# Side-chain swaps in an antibody against a gamma-glutamylcyclotransferase family protein

The target is a gamma-glutamylcyclotransferase family protein from Calditerrivibrio nitroreducens. The site combines helices bearing aromatic and aliphatic side chains with neighbouring strands and largely polar loops.

Target sequence: MKGALDTVEETKEKIFVYGTLKKGKQFNYLLSKAKFIGDAETVERYSLYFDGIPYLVKSDEVSYVKGEVYDIDSEMLKMIDAFEDHPNYYVREKIKVKLTGGDILSVWAYFFPEKRGKLIETGEY

Starting antibody Fv: VH: QVQLQQSGPEDVKPGASVKISCKASGYDSDMDKAFWNWVKQSPGKGLEWLAHIFAVVEPFYNPSLKSRATLTVDKSSSTVYLELRSLTSEDSSVYYCARQNLGKSTEPDMYWGQGTTVTVSS VL: DIVMTQTPSSLPVSLGDQASISCRSSQSLDQFYEINYLEWYLQKPGQSPKLLIYKVSNLYSGVPDRFSGSGSGTDFTLKISRVEAEDLGIYYCFQSVSPPFTFGAGTKLELK

The predicted pose of the binder on its target:
């Protein structure tokens, strides 16, 4: 029964970006080959801090964090992991986000383990 | 620390191509965790950012190159290459490679090669 | 493209003088980020550029504290409190906010 597993050649992943990878931000061009899915916000509350770059933190449930969802392939996920220095700096986890149109998606998001810098009370960078 | 050693000077004719190299050595020579940049310096015109590549995956080029450039990485030799095609006298310059690490928890380290002079003459 | 305009193009000084170099961007660098990604480089004759200041005001490792950077929006300044001989050369500002990334035309700090 090897044939069925052998035909799954590529995993498609979704990533939620809330910081410097967003449209109009410094590193959005790293997503130039990714398909933009839509604007979204997190279903659960988290907290967003800023110290030169934004830090998404789970422990303080302050706001629904606003961001963007992209479709990426496994090679781009590997590249984004390197860009975020995962798992040594940011740690990615699956979370649920709600698109502007109402759809809820399970997506990767990069978290920081501790508060760093000043709170962005709105949850939007 | 990282050291960047570039290939030697090039003297070429218009219409030719050149491929200049930038070899990284040292403790932090991980090609997958850095931005590799190319910067041009023309006589009297200062510095122009040309291109970079991150983690050997996706090069990004200044539109001023008009699709005449290819940036590649050879991980096995820790070397980054810039190929310039269809050269004109406007391409006569010093070309620098520069490596910026991804140390998000530290200051952005920036290491420069010594430069490679390219002279395009009839 | 964001154009970076440096003034002056040449800055003659005596050793021990204060020096001030201006960099103005054609678009507000704040409109992309809360912190401006603006850097200052020094290039001495025959050498590669060297990073002095990143994110407007942070001194890079090994850079003397006589250097300082300030500014926001479109206006940025590099200051040297007491010029020393090793400070002579060409200073460039650089934005890495919006591709293509761009340098200013440079300011030559030179002896009178």
């Amino acid at each position: 029964m090897k044939g069925a597993l052998d035909t799954v050649e590529e995993t498609k992943e979704k990533i939620f970006v809330y910081g410097t990878l967003k449209k109009g931000k410094q590193f959005n061009y790293l997503l130039s080959k990714a398909k933009f899915i839509g604007d979204a916000e997190t279903v659960e509350r988290y907290s967003l801090y800023f110290d030169g770059i934004p830090y998404l933190v789970k422990s303080d449930e302050v706001s629904y964090v606003k961001g963007e969802v992209y479709d990426i392939d496994s090679e781009m996920l590997k590249m984004i992991d390197a860009f975020e220095d995962h798992p040594n700096y940011y740690v990615r986890e699956k979370i649920k986000v709600k698109l502007t149109g109402g759809d809820i998606l399970s997506v990767w998001a990069y978290f920081f383990p501790e508060k760093r810098g000043k709170l962005i009370e709105t949850g939007e960078y | 620390q990282v050291q960047l050693q570039q290939s030697g000077p090039e003297d070429v004719k218009p219409g030719a191509s050149v491929k200049i190299s930038c070899k990284a050595s040292g403790y932090d020579s991980d090609m997958d965790k850095a931005f590799w940049n190319w910067v041009k310096q023309s006589p009297g015109k200062g510095l122009e950012w040309l291109a970079h590549i991150f983690a050997v995956v996706e090069p990004f080029y200044n539109p001023s190159l008009k699709s005449r450039a290819t940036l590649t990485v050879d991980k096995s030799s820790s070397t980054v290459y810039l190929e310039l095609r269809s050269l004109t006298s406007e391409d006569s310059s010093v070309y620098y490679c520069a490596r910026q690490n991804l140390g998000k928890s530290t200051e952005p380290d920036m290491y420069w090669g010594q430069g490679t002079t390219v002279t395009v003459s009839s | 493209d964001i154009v970076m305009t440096q003034t002056p193009s040449s800055l003659p000084v005596s050793l021990g003088d204060q020096a001030s170099i201006s960099c103005r961007s054609s678009q507000s660098l704040d409109q992309f980020y809360e912190i401006n990604y603006l850097e200052w480089y020094l290039q001495k004759p025959g050498q590669s550029p060297k990073l002095l200041i990143y994110k407007v005001s942070n001194l890079y490792s090994g850079v003397p504290d006589r250097f300082s950077g300030s500014g926001s929006g479109t206006d940025f300044t590099l200051k040297i409190s007491r010029v020393e001989a090793e400070d002579l050369g060409i200073y460039y500002c650089f934005q890495s906010v919006s591709p293509p990334f761009t340098f200013g035309a440079g300011t030559k700090l030179e002896l009178k």

Binder residues are marked VH or VL, and unmarked residues are the target's; numbering is sequential along each chain. Every structure here, and every gain, loss or lack of change, is a computational estimate rather than a measurement. Each trial is compared with the parent sequence, the best design so far.

## Trial 1

The first swap is VH phenylalanine 60 to asparagine, in CDR-H2, where the ring lies against Tyr29. It is predicted to weaken binding and is dropped. The variant cannot be placed reliably, but a small amide is probably a poor substitute for aromatic packing.

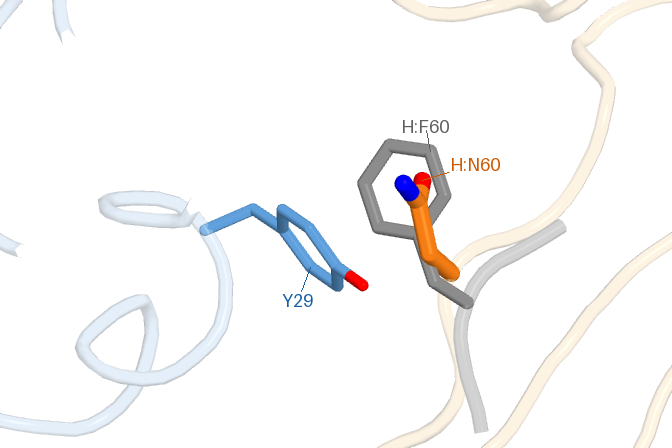
VH phenylalanine 60 (gray) to asparagine (orange), with the target's Tyr29 (blue). The close-ups each come from a single predicted structure, whose polar contacts are dashed; only those that persist from model to model count as bonds in the text.

## Trial 2

Three swaps come together: VH phenylalanine 54 to tyrosine, VH serine 105 to lysine and VL isoleucine 35 to valine. The phenylalanine covers Met79, Ala82 and Phe83, the serine has no consistent partner, and the isoleucine meets Phe50 and Gly52. The set is expected to reduce affinity. No dependable structure emerges, and no single swap can be blamed.

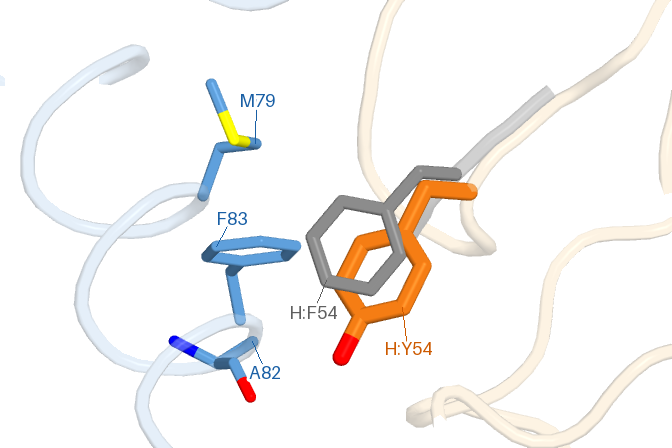
VH phenylalanine 54 to tyrosine, beside Met79, Ala82 and Phe83.

## Trial 3

VH serine 105 to methionine accompanies VL phenylalanine 32 to tyrosine. The serine lacks a regular contact, while the phenylalanine grazes Lys25. The pair is predicted to be harmless, and the parent sequence stays. VH Met105 only brushes Arg116 and VL Tyr32 rests against Tyr125, apparently for no net gain.

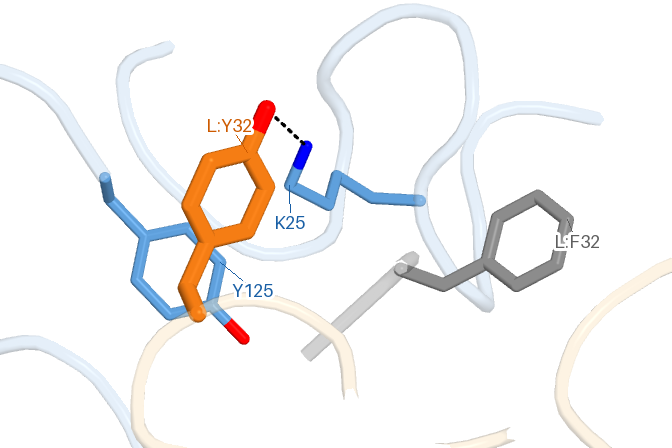
VL phenylalanine 32 to tyrosine near Lys25 and Tyr125, with the old binder overlaid on the new pose.

## Trial 4

VH phenylalanine 54 to glycine removes the CDR-H2 ring covering Met79, Ala82 and Phe83. Binding is predicted to weaken. The variant's placement is uncertain, but with no side chain it presumably leaves this hydrophobic helix face uncovered.

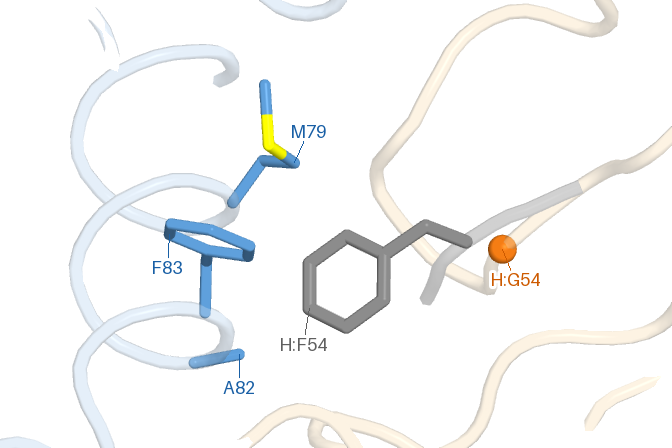
VH phenylalanine 54 to glycine, overlaid on the earlier pose with Met79, Ala82 and Phe83.

## Trial 5

In CDR-L1, VL isoleucine 35 to lysine replaces a side chain touching Phe50 and Gly52. This is predicted to be harmful. There is no trustworthy pose, though a charged amine plausibly suits that nonpolar spot less well than a branched hydrocarbon.

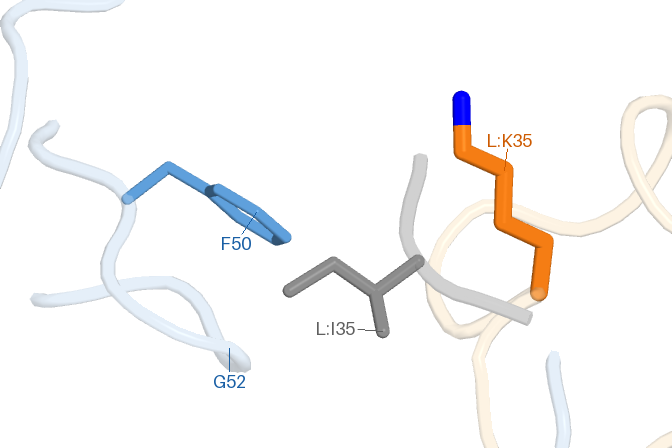
VL isoleucine 35 to lysine, overlaid on the earlier pose with Phe50 and Gly52.

## Trial 6

VH phenylalanine 35 to tyrosine is paired with VH glutamate 58 to aspartate. The ring sits among Phe27, Leu30 and Phe83, and the glutamate forms a salt bridge with Lys33. Together the swaps are expected to reduce affinity. A hydroxyl in a hydrophobic cluster or a shorter acid could be responsible, but the structure is too uncertain to say.

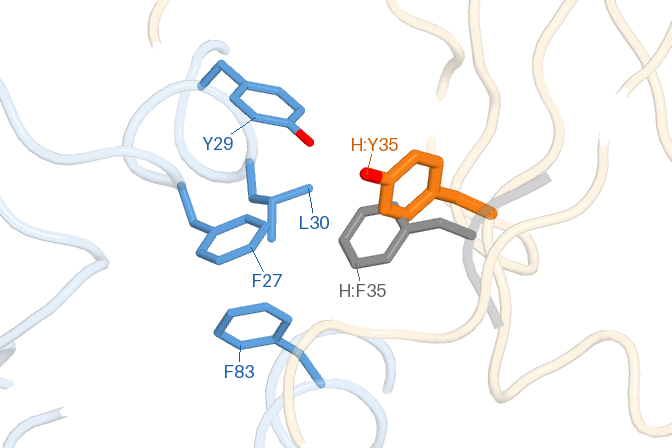
VH phenylalanine 35 to tyrosine, among Phe27, Tyr29, Leu30 and Phe83.

## Trial 7

This trial combines VH valine 57 to isoleucine, VL tyrosine 33 to aspartate and VL tyrosine 37 to leucine. Beforehand, VH Val57 touches Met79, VL Tyr33 has no stable partner, and VL Tyr37 hydrogen-bonds to Gln26. The combination is predicted to strengthen binding greatly and becomes the parent sequence.

VH Ile57 reaches Glu75 as well as Met79, VL Asp33 meets Phe50 and forms a salt bridge with Lys118, and VL Leu37 stays against Gln26 without the hydrogen bond. Elsewhere, VL Gln31 hydrogen-bonds to the Gln26 backbone, VL Phe32 gains Phe50 and VH Phe60 gains Leu30, while VH Lys104 loses Tyr90. A better-seated CDR-L1 is a plausible explanation, though no swap is isolated.

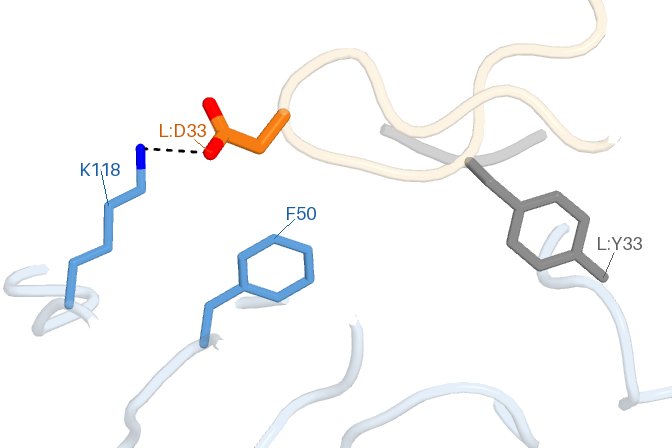
VL tyrosine 33 to aspartate near Phe50 and Lys118, with the old binder overlaid on the new pose.

## Trial 8

VH glutamate 58 to phenylalanine replaces the salt-bridge partner of Lys33, and VL lysine 55 to arginine alters a CDR-L2 residue that skims Gly52. The pair is expected to enhance affinity, and both swaps are kept.

VH Phe58 lies on Glu75 and Met79, while VH Ile57 gives up Met79 and VL Arg55 still only skims Gly52. Covering the helix may be worth more than the salt bridge, although the arginine could contribute.

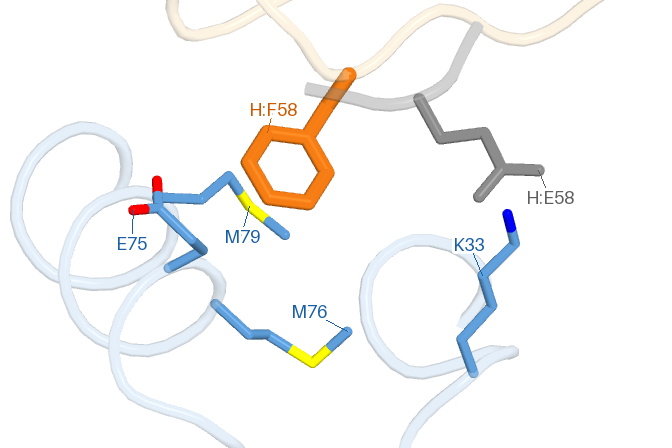
VH glutamate 58 to phenylalanine, with Lys33, Glu75, Met76 and Met79.

## Trial 9

VL arginine 55 to tyrosine comes with VL proline 99 to isoleucine; the old residues respectively graze Gly52 and lean on Tyr29. Predicted binding is essentially unchanged, so neither is kept. VL Tyr55 has no lasting contact, VL Ile99 retains Tyr29, and VL Ser96 gains a hydrogen bond to Gln26. Either aliphatic residue seems able to serve Tyr29.

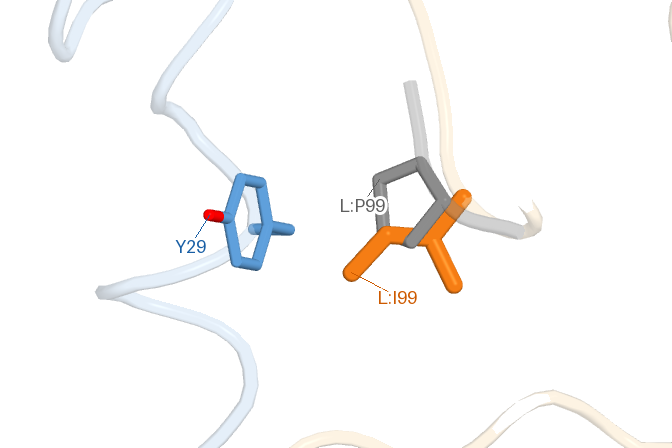
VL proline 99 to isoleucine, beside Tyr29.

## Trial 10

VL leucine 37 to methionine and VL valine 97 to leucine both border Gln26, which the old leucine contacts fully and the valine marginally. The pair is predicted to be harmful. Both contacts persist much as before, so they do not explain the loss.

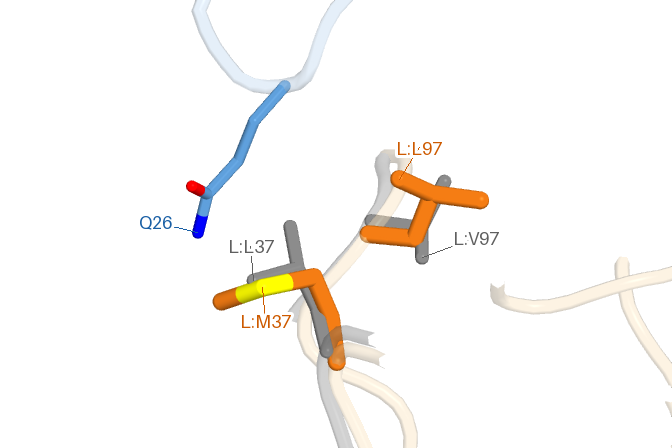
VL leucine 37 to methionine and VL valine 97 to leucine, around Gln26.

## Trial 11

The swaps are VH phenylalanine 58 to leucine, VL phenylalanine 32 to tyrosine and VL isoleucine 35 to arginine. In the parent sequence, VH Phe58 covers Glu75 and Met79, VL Phe32 nestles among Phe50, Ile120 and Tyr125, and VL Ile35 touches Phe50. The set is expected to reduce affinity sharply.

VH Leu58 contacts Leu30 and Met79, and VH Ile57 regains Met79. VL Tyr32 shifts to Gly24, Lys25 and Gln26, and VL Arg35 hydrogen-bonds to Gln26. The Lys118 salt bridge disappears, as does the bond from the VL Gln31 backbone to Lys25. The cost may come from CDR-L1 losing much of its hold around Phe50.

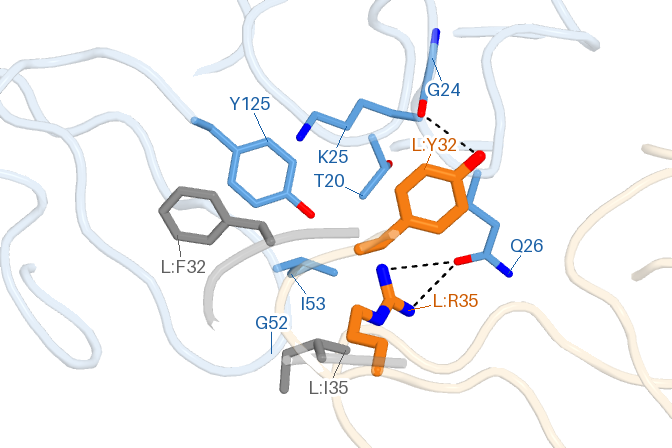
VL phenylalanine 32 to tyrosine and VL isoleucine 35 to arginine, with target residues including Gly24, Lys25, Gln26 and Tyr125.

## Trial 12

VH lysine 104 to threonine shortens a CDR-H3 residue lying on Tyr89, while VL phenylalanine 32 to isoleucine removes the ring among Phe50, Ile120 and Tyr125. Binding is predicted to weaken greatly.

VH Thr104 scarcely reaches Ile53, and VL Ile32 moves to Lys25. VL Gln31 loses its hydrogen bonds to Lys25 and Gln26, and VL Asp33 its salt bridge. Both new side chains may be too small to hold the old contacts.

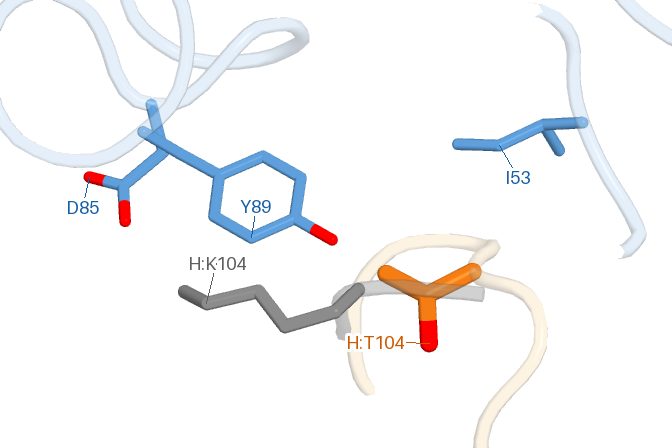
VH lysine 104 to threonine, with Ile53, Asp85 and Tyr89.

## Trial 13

VL phenylalanine 32 to leucine changes only the ring touching Phe50, Ile120 and Tyr125. This swap is predicted to be harmful. The leucine merely brushes Lys25, and the Lys25 hydrogen bond and Lys118 salt bridge vanish again. Hydrophobicity alone seems insufficient: the flat ring probably anchors the loop so that its polar neighbours can engage.

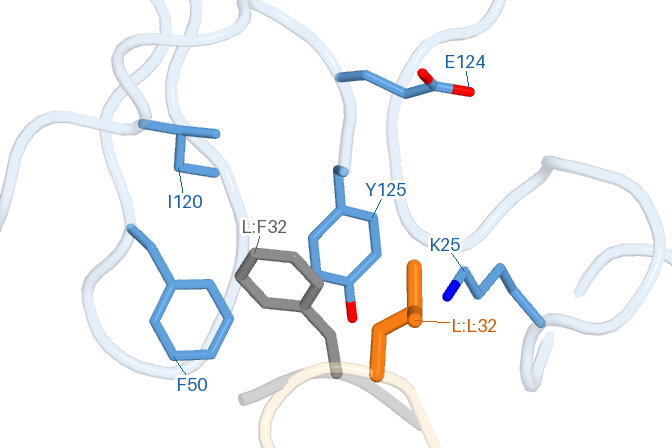
VL phenylalanine 32 to leucine, with Lys25, Phe50, Ile120, Glu124 and Tyr125.

## Trial 14

VH lysine 104 to arginine alters the residue lying on Tyr89. It is predicted to strengthen binding and enters the parent sequence. VH Arg104 keeps Tyr89, adds Ile53 and hydrogen-bonds to the Phe83 backbone, while VH Ser105 gains contact with Asp51. Since the charge is unchanged, the benefit likely comes from the guanidinium group's reach, flat face and extra hydrogen-bond donors.

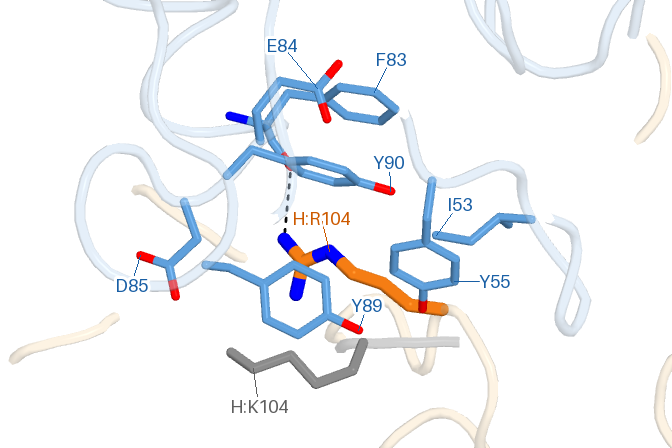
VH lysine 104 to arginine, with target residues including Ile53, Phe83 and Tyr89.

## Trial 15

VL arginine 55 to serine shortens a side chain in glancing contact with Gly52. The swap is expected to reduce affinity severely. VL Ser55 finds no regular partner, and VH Ser105 trades a hydrogen bond to Arg116 for one to the Asp51 backbone. These changes hardly explain so large an effect. Tyrosine appears tolerated in trial 9, so bulk, perhaps supporting CDR-H3, may matter more than charge.

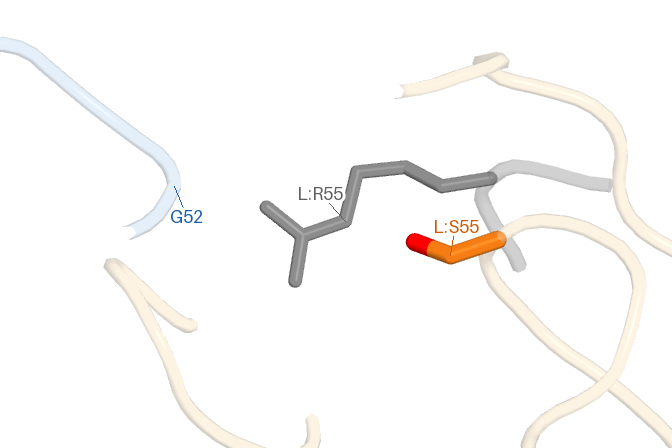
VL arginine 55 to serine, near Gly52.

## Trial 16

VL leucine 37 to methionine, against Gln26, now comes alone. It is predicted to be harmless but offers no gain, and the leucine stays. Methionine keeps the same contact. This points to VL valine 97 to leucine, or the pairing, as the problem in trial 10, although the parent sequence has changed since.

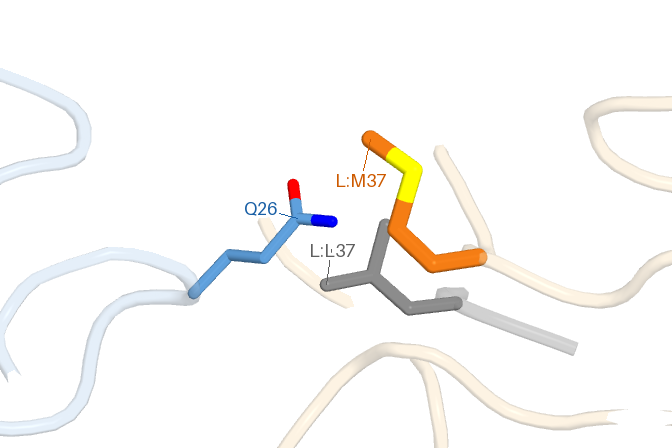
VL leucine 37 to methionine, beside Gln26.

## The final design

The best design comes from trial 14 and is predicted to bind far more strongly than the start. It carries VH Ile57, VH Phe58, VH Arg104, VL Asp33, VL Leu37 and VL Arg55.

Final sequence: VH: QVQLQQSGPEDVKPGASVKISCKASGYDSDMDKAFWNWVKQSPGKGLEWLAHIFAVIFPFYNPSLKSRATLTVDKSSSTVYLELRSLTSEDSSVYYCARQNLGRSTEPDMYWGQGTTVTVSS VL: DIVMTQTPSSLPVSLGDQASISCRSSQSLDQFDEINLLEWYLQKPGQSPKLLIYRVSNLYSGVPDRFSGSGSGTDFTLKISRVEAEDLGIYYCFQSVSPPFTFGAGTKLELK

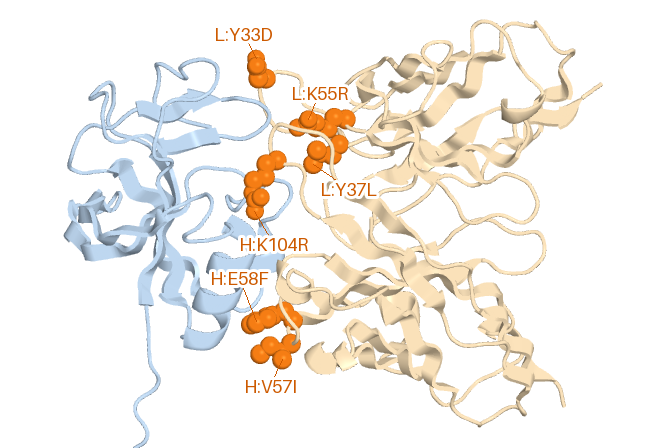
The final complex, with the target pale blue, the binder pale orange and the changed side chains as orange spheres.

## What this target wants

The predictions favor aromatic cover for the helices: VH Phe35 and VH Phe60 around Phe27, Tyr29 and Leu30, and VH Phe54 and VH Phe58 around Met79. At Phe50 they favor VL Phe32 and nonpolar VL Ile35, with acidic VL Asp33 reaching Lys118. Support for VH Phe35, VH Phe58 and VL Asp33 comes only from combined swaps. Arginine is preferred at VH 104 and a large side chain at VL 55, while VL 37 accepts leucine or methionine.

They argue against stripping the rings from VH 54, VH 60 or VL 32, putting positive charge at VL 35, or shrinking VL 55 to serine, however slight its contact looks.